Side-chain edits in a minibinder against a bacterial DUF4313 domain-containing protein

Target sequence: MEEQKTLGYDWEFGHEELMLEVGAYTYGDRLYIGLCHMEEGRKESFADLTINLPYSPAEQNEAYIDTFAEKSKLNFIRKHKLGKVLPETGYSGYARYRKVAFDLDRLASFDQKGVEKYRKLHEPPKENKQKKRNRGEVR

Starting binder, 66 residues: HLTERQRELLKQFSEYLKNYLPDIDEMGPQEIKEAMMLLFMKFMAKQGVKSREGMKLFREWMRQNQ

Co-folded model of the target and the binder:
């Protein structure tokens, strides 16, 4: 009964009201963001916002943008203030990909559980005093 | 599961595809996927299929053709 907030998505093929899905790609634990909607009581994927480029650099909150309908996806990111489009590009073969630094707190307002799980995936393990000594860390 | 109409649309797209990607041998895997998604969505829009159904059918078509 609790519906996630939707975001308007406009592209060549019309207008959609879509939910964000935040997670991690299994290869490299990179940030995944997808667009989905409800269909007969189930979440159904519409399209990916991101693409995984594991050999191109990305910080925890950064991701490369899928090139299919790229203009529409970048406009969507800007319209909903999901992140800042960076000057860097990534590559796969001859294709070039724009990079975005996402606002994880902003993403959390649309998929709180997904962002919490993603942040936990990237937290260092909880430290206790005995393990701290063995790791040799000094602050 | 696909409806009978959806199955017929996928068959028609497969026939249509033969006419629209003459340069496929010169394209990398990502370029091919992007071109096929665009062609598929344009084909389906012409048949009156809206974008949600079109994206769902494209994913199913790709699954069947792996």
């Amino acid at each position: 009964m609790e519906e996630q907030k939707t975001l308007g998505y406009d592209w060549e093929f019309g207008h959609e009201e879509l939910m964000l899905e935040v997670g991690a790609y299994t290869y490299g634990d990179r940030l995944y963001i997808g667009l989905c909607h409800m269909e007969e009581g189930r979440k159904e994927s519409f399209a990916d916002l991101t693409i995984n480029l594991p050999y191109s650099p990305a910080e925890q909150n950064e991701a490369y943008i899928d090139t299919f309908a790229e203009k529409s996806k970048l406009n969507f990111i800007r319209k909903h203030k999901l992140g800042k489009v960076l000057p860097e590009t990534g590559y796969s073969g001859y294709a070039r990909y724009r990079k975005v630094a996402f606002d994880l707190d902003r993403l959390a307002s649309f998929d709180q559980k997904g962002v919490e799980k993603y942040r936990k995936l990237h937290e260092p393990p909880k430290e206790n005093k005995q393990k701290k000594r063995n790791r040799g860390e000094v602050r | 599961h696909l409806t009978e109409r959806q199955r017929e649309l996928l068959k028609q797209f497969s026939e249509y595809l033969k006419n629209y990607l003459p340069d496929i041998d010169e394209m990398g895997p990502q370029e091919i996927k992007e071109a096929m998604m665009l062609l598929f969505m344009k084909f389906m829009a012409k048949q009156g299929v809206k974008s949600r159904e079109g994206m769902k059918l494209f994913r199913e078509w790709m699954r069947q053709n792996q």

The site on this DUF4313 protein spans loops and strands, mixing aromatic residues (Trp11, Phe13, Phe46, Phe68) with acidic ones (Glu12, Glu16, Glu44, Asp66). Binder helix 2 lies against the loops, while helix 3 also reaches the strands. All structures and outcomes here are computed predictions, not laboratory measurements. Each round edits the best design so far and is compared with it.

Round 1 makes Lys56Asn and Arg59Gly in helix 3, and predicted affinity is lower than that of the start. Arg59 originally hydrogen-bonds to the backbone of target Phe46, while Lys56 only grazes target Glu44. Glycine cannot make that side-chain bond and may loosen the helix, but the variant has no reliable placement and neither edit is tested alone.

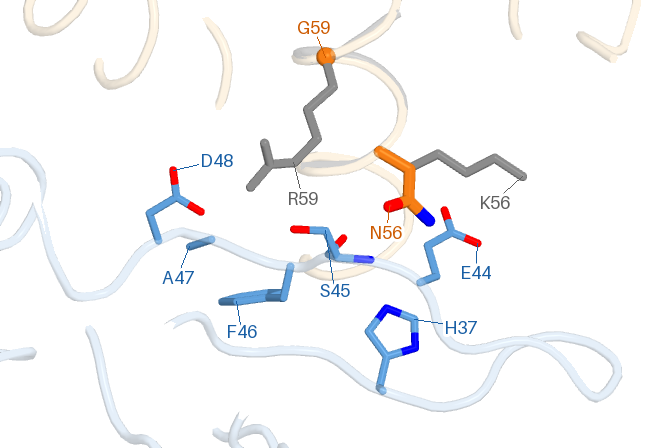
Lys56Asn and Arg59Gly overlaid on the earlier pose, with old side chains gray, new ones orange and target residues, including Glu44 and Phe46, blue. In every panel, a dashed line is a polar contact in that particular model; the text goes by what most predictions agree on, which may be fewer bonds.

Round 2 evaluates Ser51Asn in helix 3, and this binder is predicted to bind more weakly. Serine sits against target Trp11 and Phe46. The larger amide may fit poorly beside these rings, although its contacts cannot be assigned with confidence.

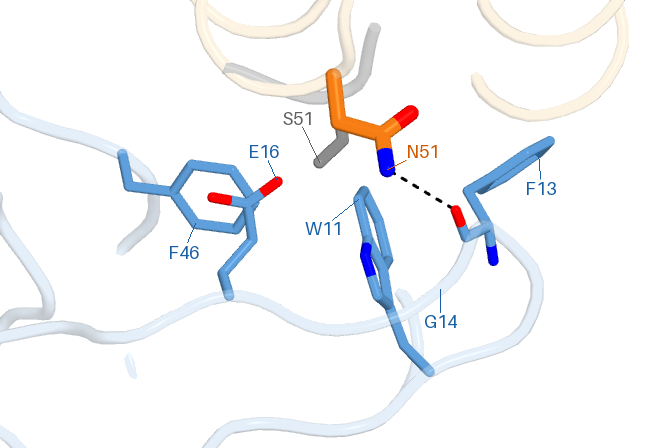
Ser51Asn beside target Trp11, Glu16 and Phe46.

When Met55Arg is modelled in round 3, the complex is destabilized. Met55, on helix 3, rests against target Trp11, Phe46 and Ala47. Where arginine settles is uncertain, but burying a charge in this nonpolar patch is probably costly.

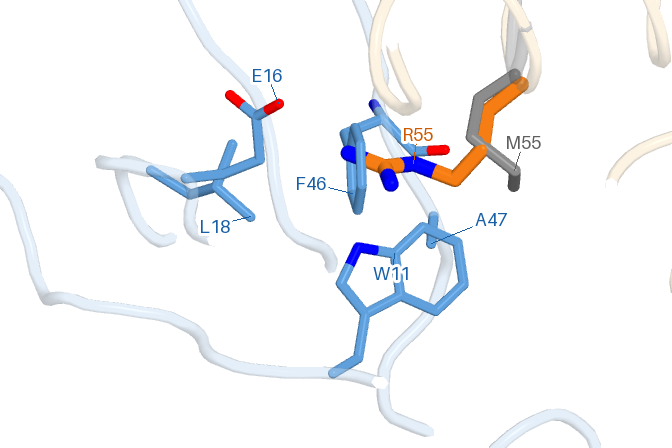
Met55Arg overlaid on the earlier pose, near target Trp11, Phe46 and Ala47.

In round 4, Met37Gln in helix 2 makes the binder far superior in predicted binding. Both side chains lie against target Phe68, so that contact does not explain the gain. A polar amide of similar length may better suit a partly exposed position. The edit is carried forward.

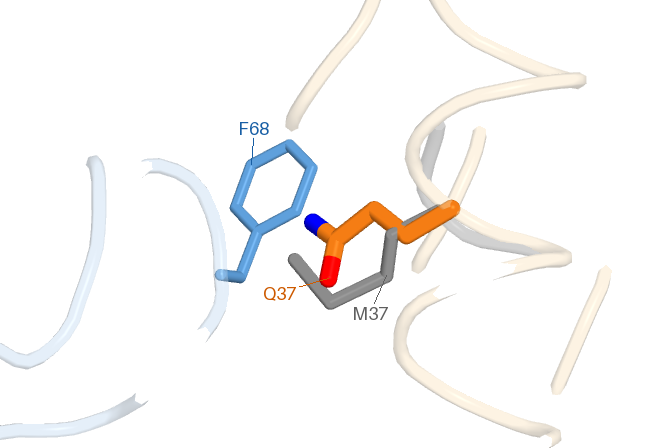
Met37Gln beside target Phe68.

Carrying Glu34Gln and Met41Phe in helix 2, the round 5 binder is expected to bind far worse. In the best design so far, Glu34 hydrogen-bonds to target Thr67 and touches Phe68, while Met41 meets target Trp11 and Phe13. A rigid ring might crowd those aromatics, or the lost charge might matter. The variant yields no dependable structure to distinguish these possibilities.

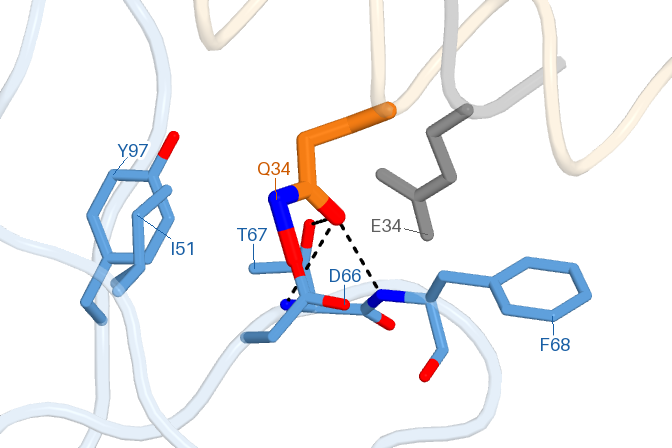
Glu34Gln near target Asp66, Thr67 and Phe68.

With Glu34Asp in round 6, the binder is predicted to hold the target more tightly. Aspartate keeps the hydrogen bond to target Thr67 and the packing against Thr67 and Phe68, and binder Gln30 gains contact with target Ala95. The shorter acid may let this end of helix 2 settle closer. Asp34 is retained.

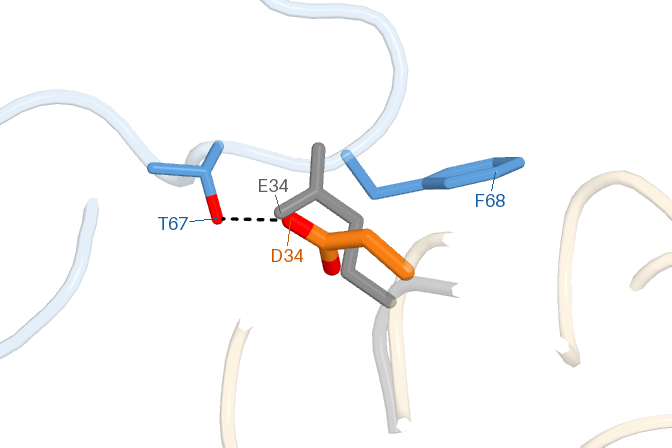
Glu34Asp beside target Thr67 and Phe68.

Round 7 pairs Gln30Trp in helix 2 with Arg52Tyr in helix 3, and computed affinity is far lower. Position 30 trades its hydrogen bond to target Thr67 and its contact with Ala95 for packing against target Arg135. Tyr52 still touches target Glu16, His37 and Phe46, with a backbone hydrogen bond to Glu16, but lacks arginine's salt bridge to Glu16 and hydrogen bonds to His37 and the Glu17 backbone. New contacts elsewhere, including a salt bridge from binder Lys56 to target Glu39, apparently do not compensate.

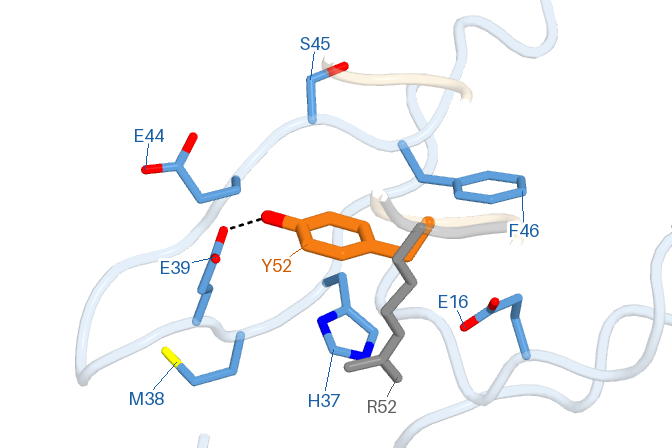
Arg52Tyr among target Glu16, His37 and Phe46.

Round 8 evaluates Leu38Phe and Met41Ile in helix 2, and predicted binding is much weaker. Leu38 lies against target Phe13, and Met41 against target Trp11 and Phe13. A bulkier ring and a beta-branched chain may adapt poorly to these aromatics, though the variant cannot be placed reliably.

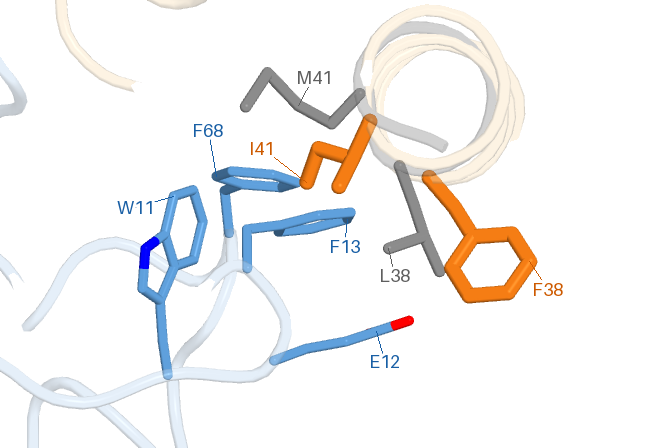
Leu38Phe and Met41Ile overlaid on the earlier pose, near target Trp11 and Phe13.

When Asp34Leu and Lys42Phe are modelled in round 9, the complex is strongly destabilized. Both new helix 2 side chains keep their target neighbours, but the hydrogen bond from Asp34 to target Thr67 and the salt bridge from Lys42 to target Glu12 disappear. Nonpolar contact seems a poor substitute for this pair of polar interactions.

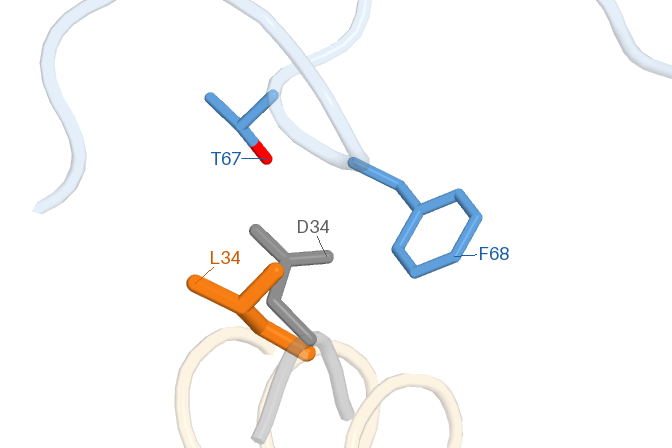
Asp34Leu beside target Thr67 and Phe68.

In round 10, Gln37Val and Ser51His make the binder far inferior in expected binding. Before the edits, Gln37 touches target Phe68, and Ser51 meets target Trp11 and hydrogen-bonds to Glu16. Valine may be too short and histidine too large, but the new arrangement is uncertain.

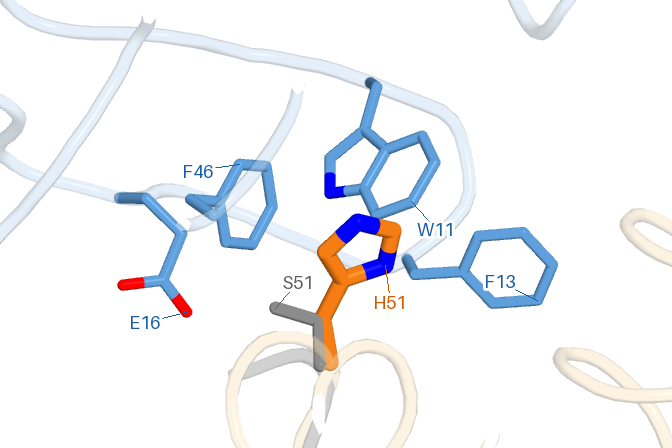
Ser51His overlaid on the earlier pose, near target Trp11 and Glu16.

Carrying Asp34Ile and Ser51Asn, the round 11 binder is predicted to bind far worse. Ile34 loses the hydrogen bond to target Thr67 and only brushes Thr67 and Phe68. Asn51 keeps serine's contacts and adds a hydrogen bond to the backbone of target Phe13, while binder Ala45 loses contact with Phe13. Since Ser51Asn alone is unfavourable in round 2, both edits may contribute.

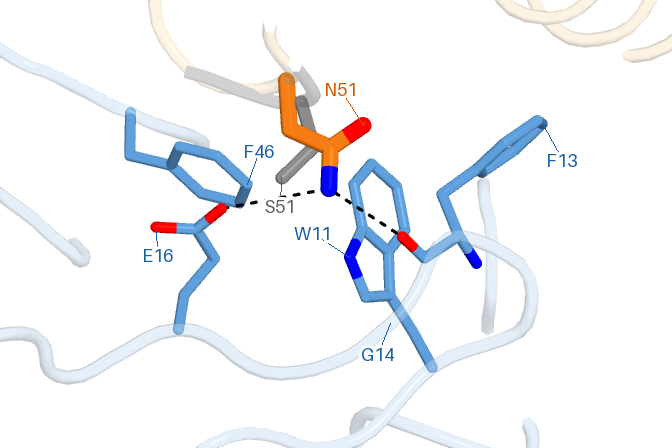
Ser51Asn near target Trp11, Phe13 and Glu16.

With Ala45Pro in round 12, modelled binding is much looser. Proline touches target Phe13 as alanine does, but the binder shifts. Its Phe40 gains contact with target Phe13, and its Met41 with target Glu12 and Ala69, while Gln30 and Asp34 lose their hydrogen bonds to target Thr67. Proline lacks a backbone amide hydrogen and plausibly distorts helix 2, disturbing contacts several turns away.

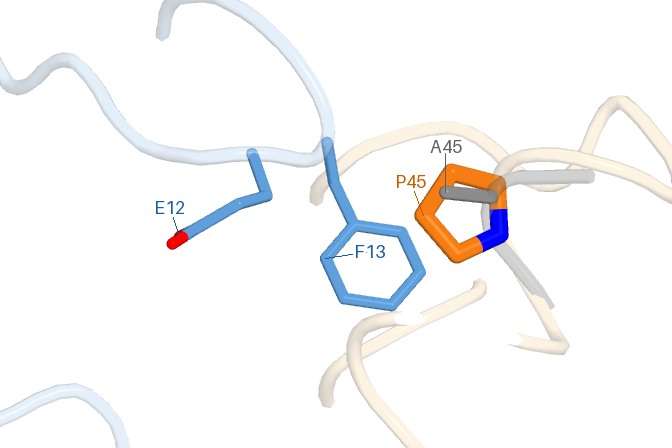
Ala45Pro near target Glu12 and Phe13, with the old binder overlaid on the new pose.

Round 13 makes Lys42Leu, and predicted affinity is lower. Leucine preserves the packing against target Phe13 but cannot form the salt bridge with Glu12, and binder Ala45 also loses its contact with Phe13. This single edit suggests that lysine's charge matters here.

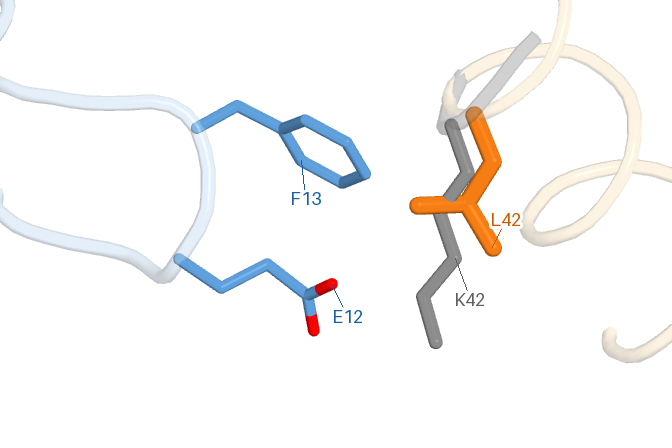
Lys42Leu beside target Glu12 and Phe13.

Round 14 evaluates Gln30Glu and Ser51Thr, and this binder is expected to bind much more weakly. Gln30 and Ser51 hydrogen-bond to target Thr67 and Glu16, respectively. Glutamate brings negative charge toward an acidic site, and threonine adds a methyl group near target Trp11. Either could interfere, but no trustworthy pose shows how.

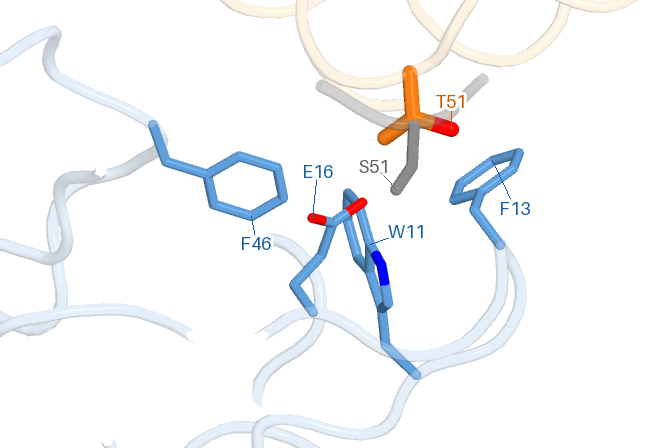
Ser51Thr near target Trp11, Glu16 and Phe46.

When Leu38Tyr is modelled in round 15, the stability of the complex is about the same. Tyrosine keeps the contact with target Phe13 and adds packing and a hydrogen bond to target Glu12. The cost of removing water from these polar groups may offset the new bond. Leu38 stays.

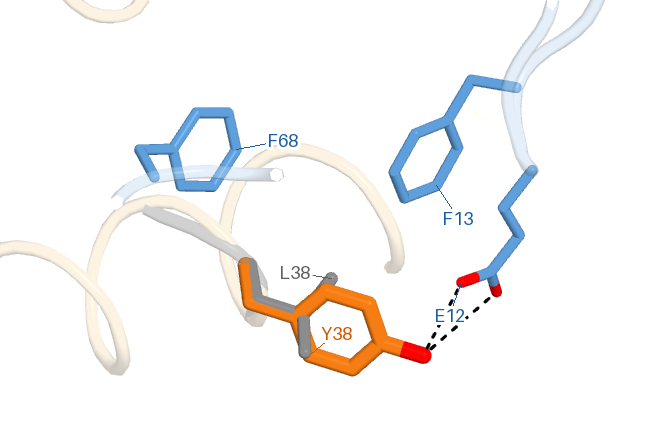
Leu38Tyr near target Glu12 and Phe13.

In round 16, Gln37Met restores the starting residue and leaves the binder inferior in predicted binding. Position 37 still touches target Phe68, but binder Met55 loses its contact with that residue. This agrees with round 4 and suggests that glutamine helps indirectly, through neighbouring packing.

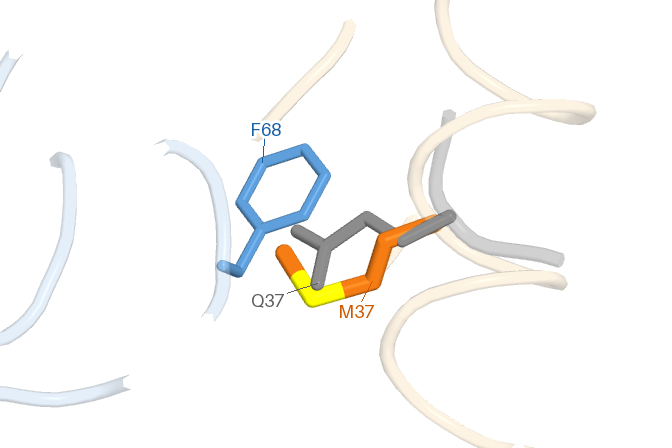
Gln37Met beside target Phe68.

Carrying Asp25Lys in a loop and Met36Thr in helix 2, the round 17 binder is predicted to bind better. Neither position makes persistent contact with the target before or after, so contacts do not explain the result. A more positive binder may suit the acidic site, but the edits are not tested separately. Both are kept.

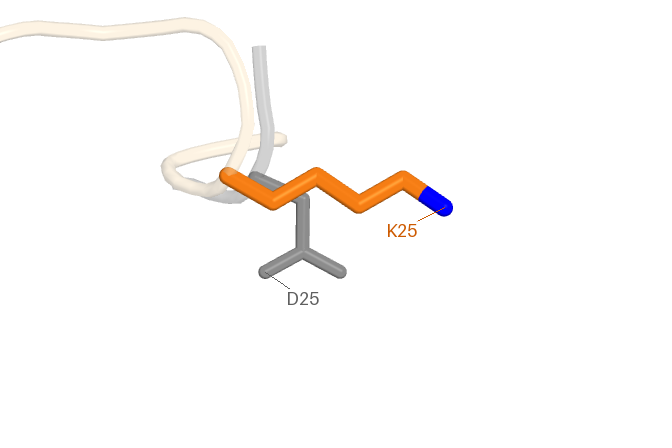
Asp25Lys, with no target residue close enough to be drawn.

The best design overall combines Asp25Lys, Glu34Asp, Met36Thr and Met37Gln. It has a confidently modelled interface and is predicted to bind far better than the start.

Final binder sequence: HLTERQRELLKQFSEYLKNYLPDIKEMGPQEIKDATQLLFMKFMAKQGVKSREGMKLFREWMRQNQ

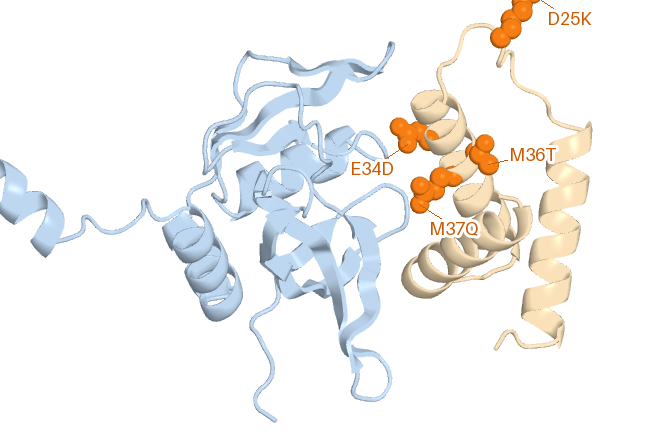
The final complex, with the target pale blue, the binder pale orange and side chains that differ from the start as orange spheres.

Against this target, the predictions favour flexible nonpolar side chains on the aromatic residues, flanked by specific polar partners. Binder Met41 covers target Trp11 and Phe13, and binder Met55 meets target Trp11, Phe46, Ala47 and Phe68. Position 38 accepts leucine or tyrosine against target Phe13, whereas position 37 does better with glutamine than methionine beside target Phe68.

Around this centre, the favoured design holds target Thr67 with Gln30 and a short acid at position 34. Its Lys42, Arg52 and Arg59 pair with target Glu12, Glu16 and Glu44, respectively, and a small serine at position 51 fits by target Trp11 and Glu16. The predictions argue against proline at 45, arginine at 55, loss of the charge at 42 and larger residues at 51. Less directly, because the evidence comes from paired edits, they also disfavour nonpolar residues at 34, aromatic or beta-branched residues at 41, and replacement of the binder's Gln30, Arg52 or Arg59.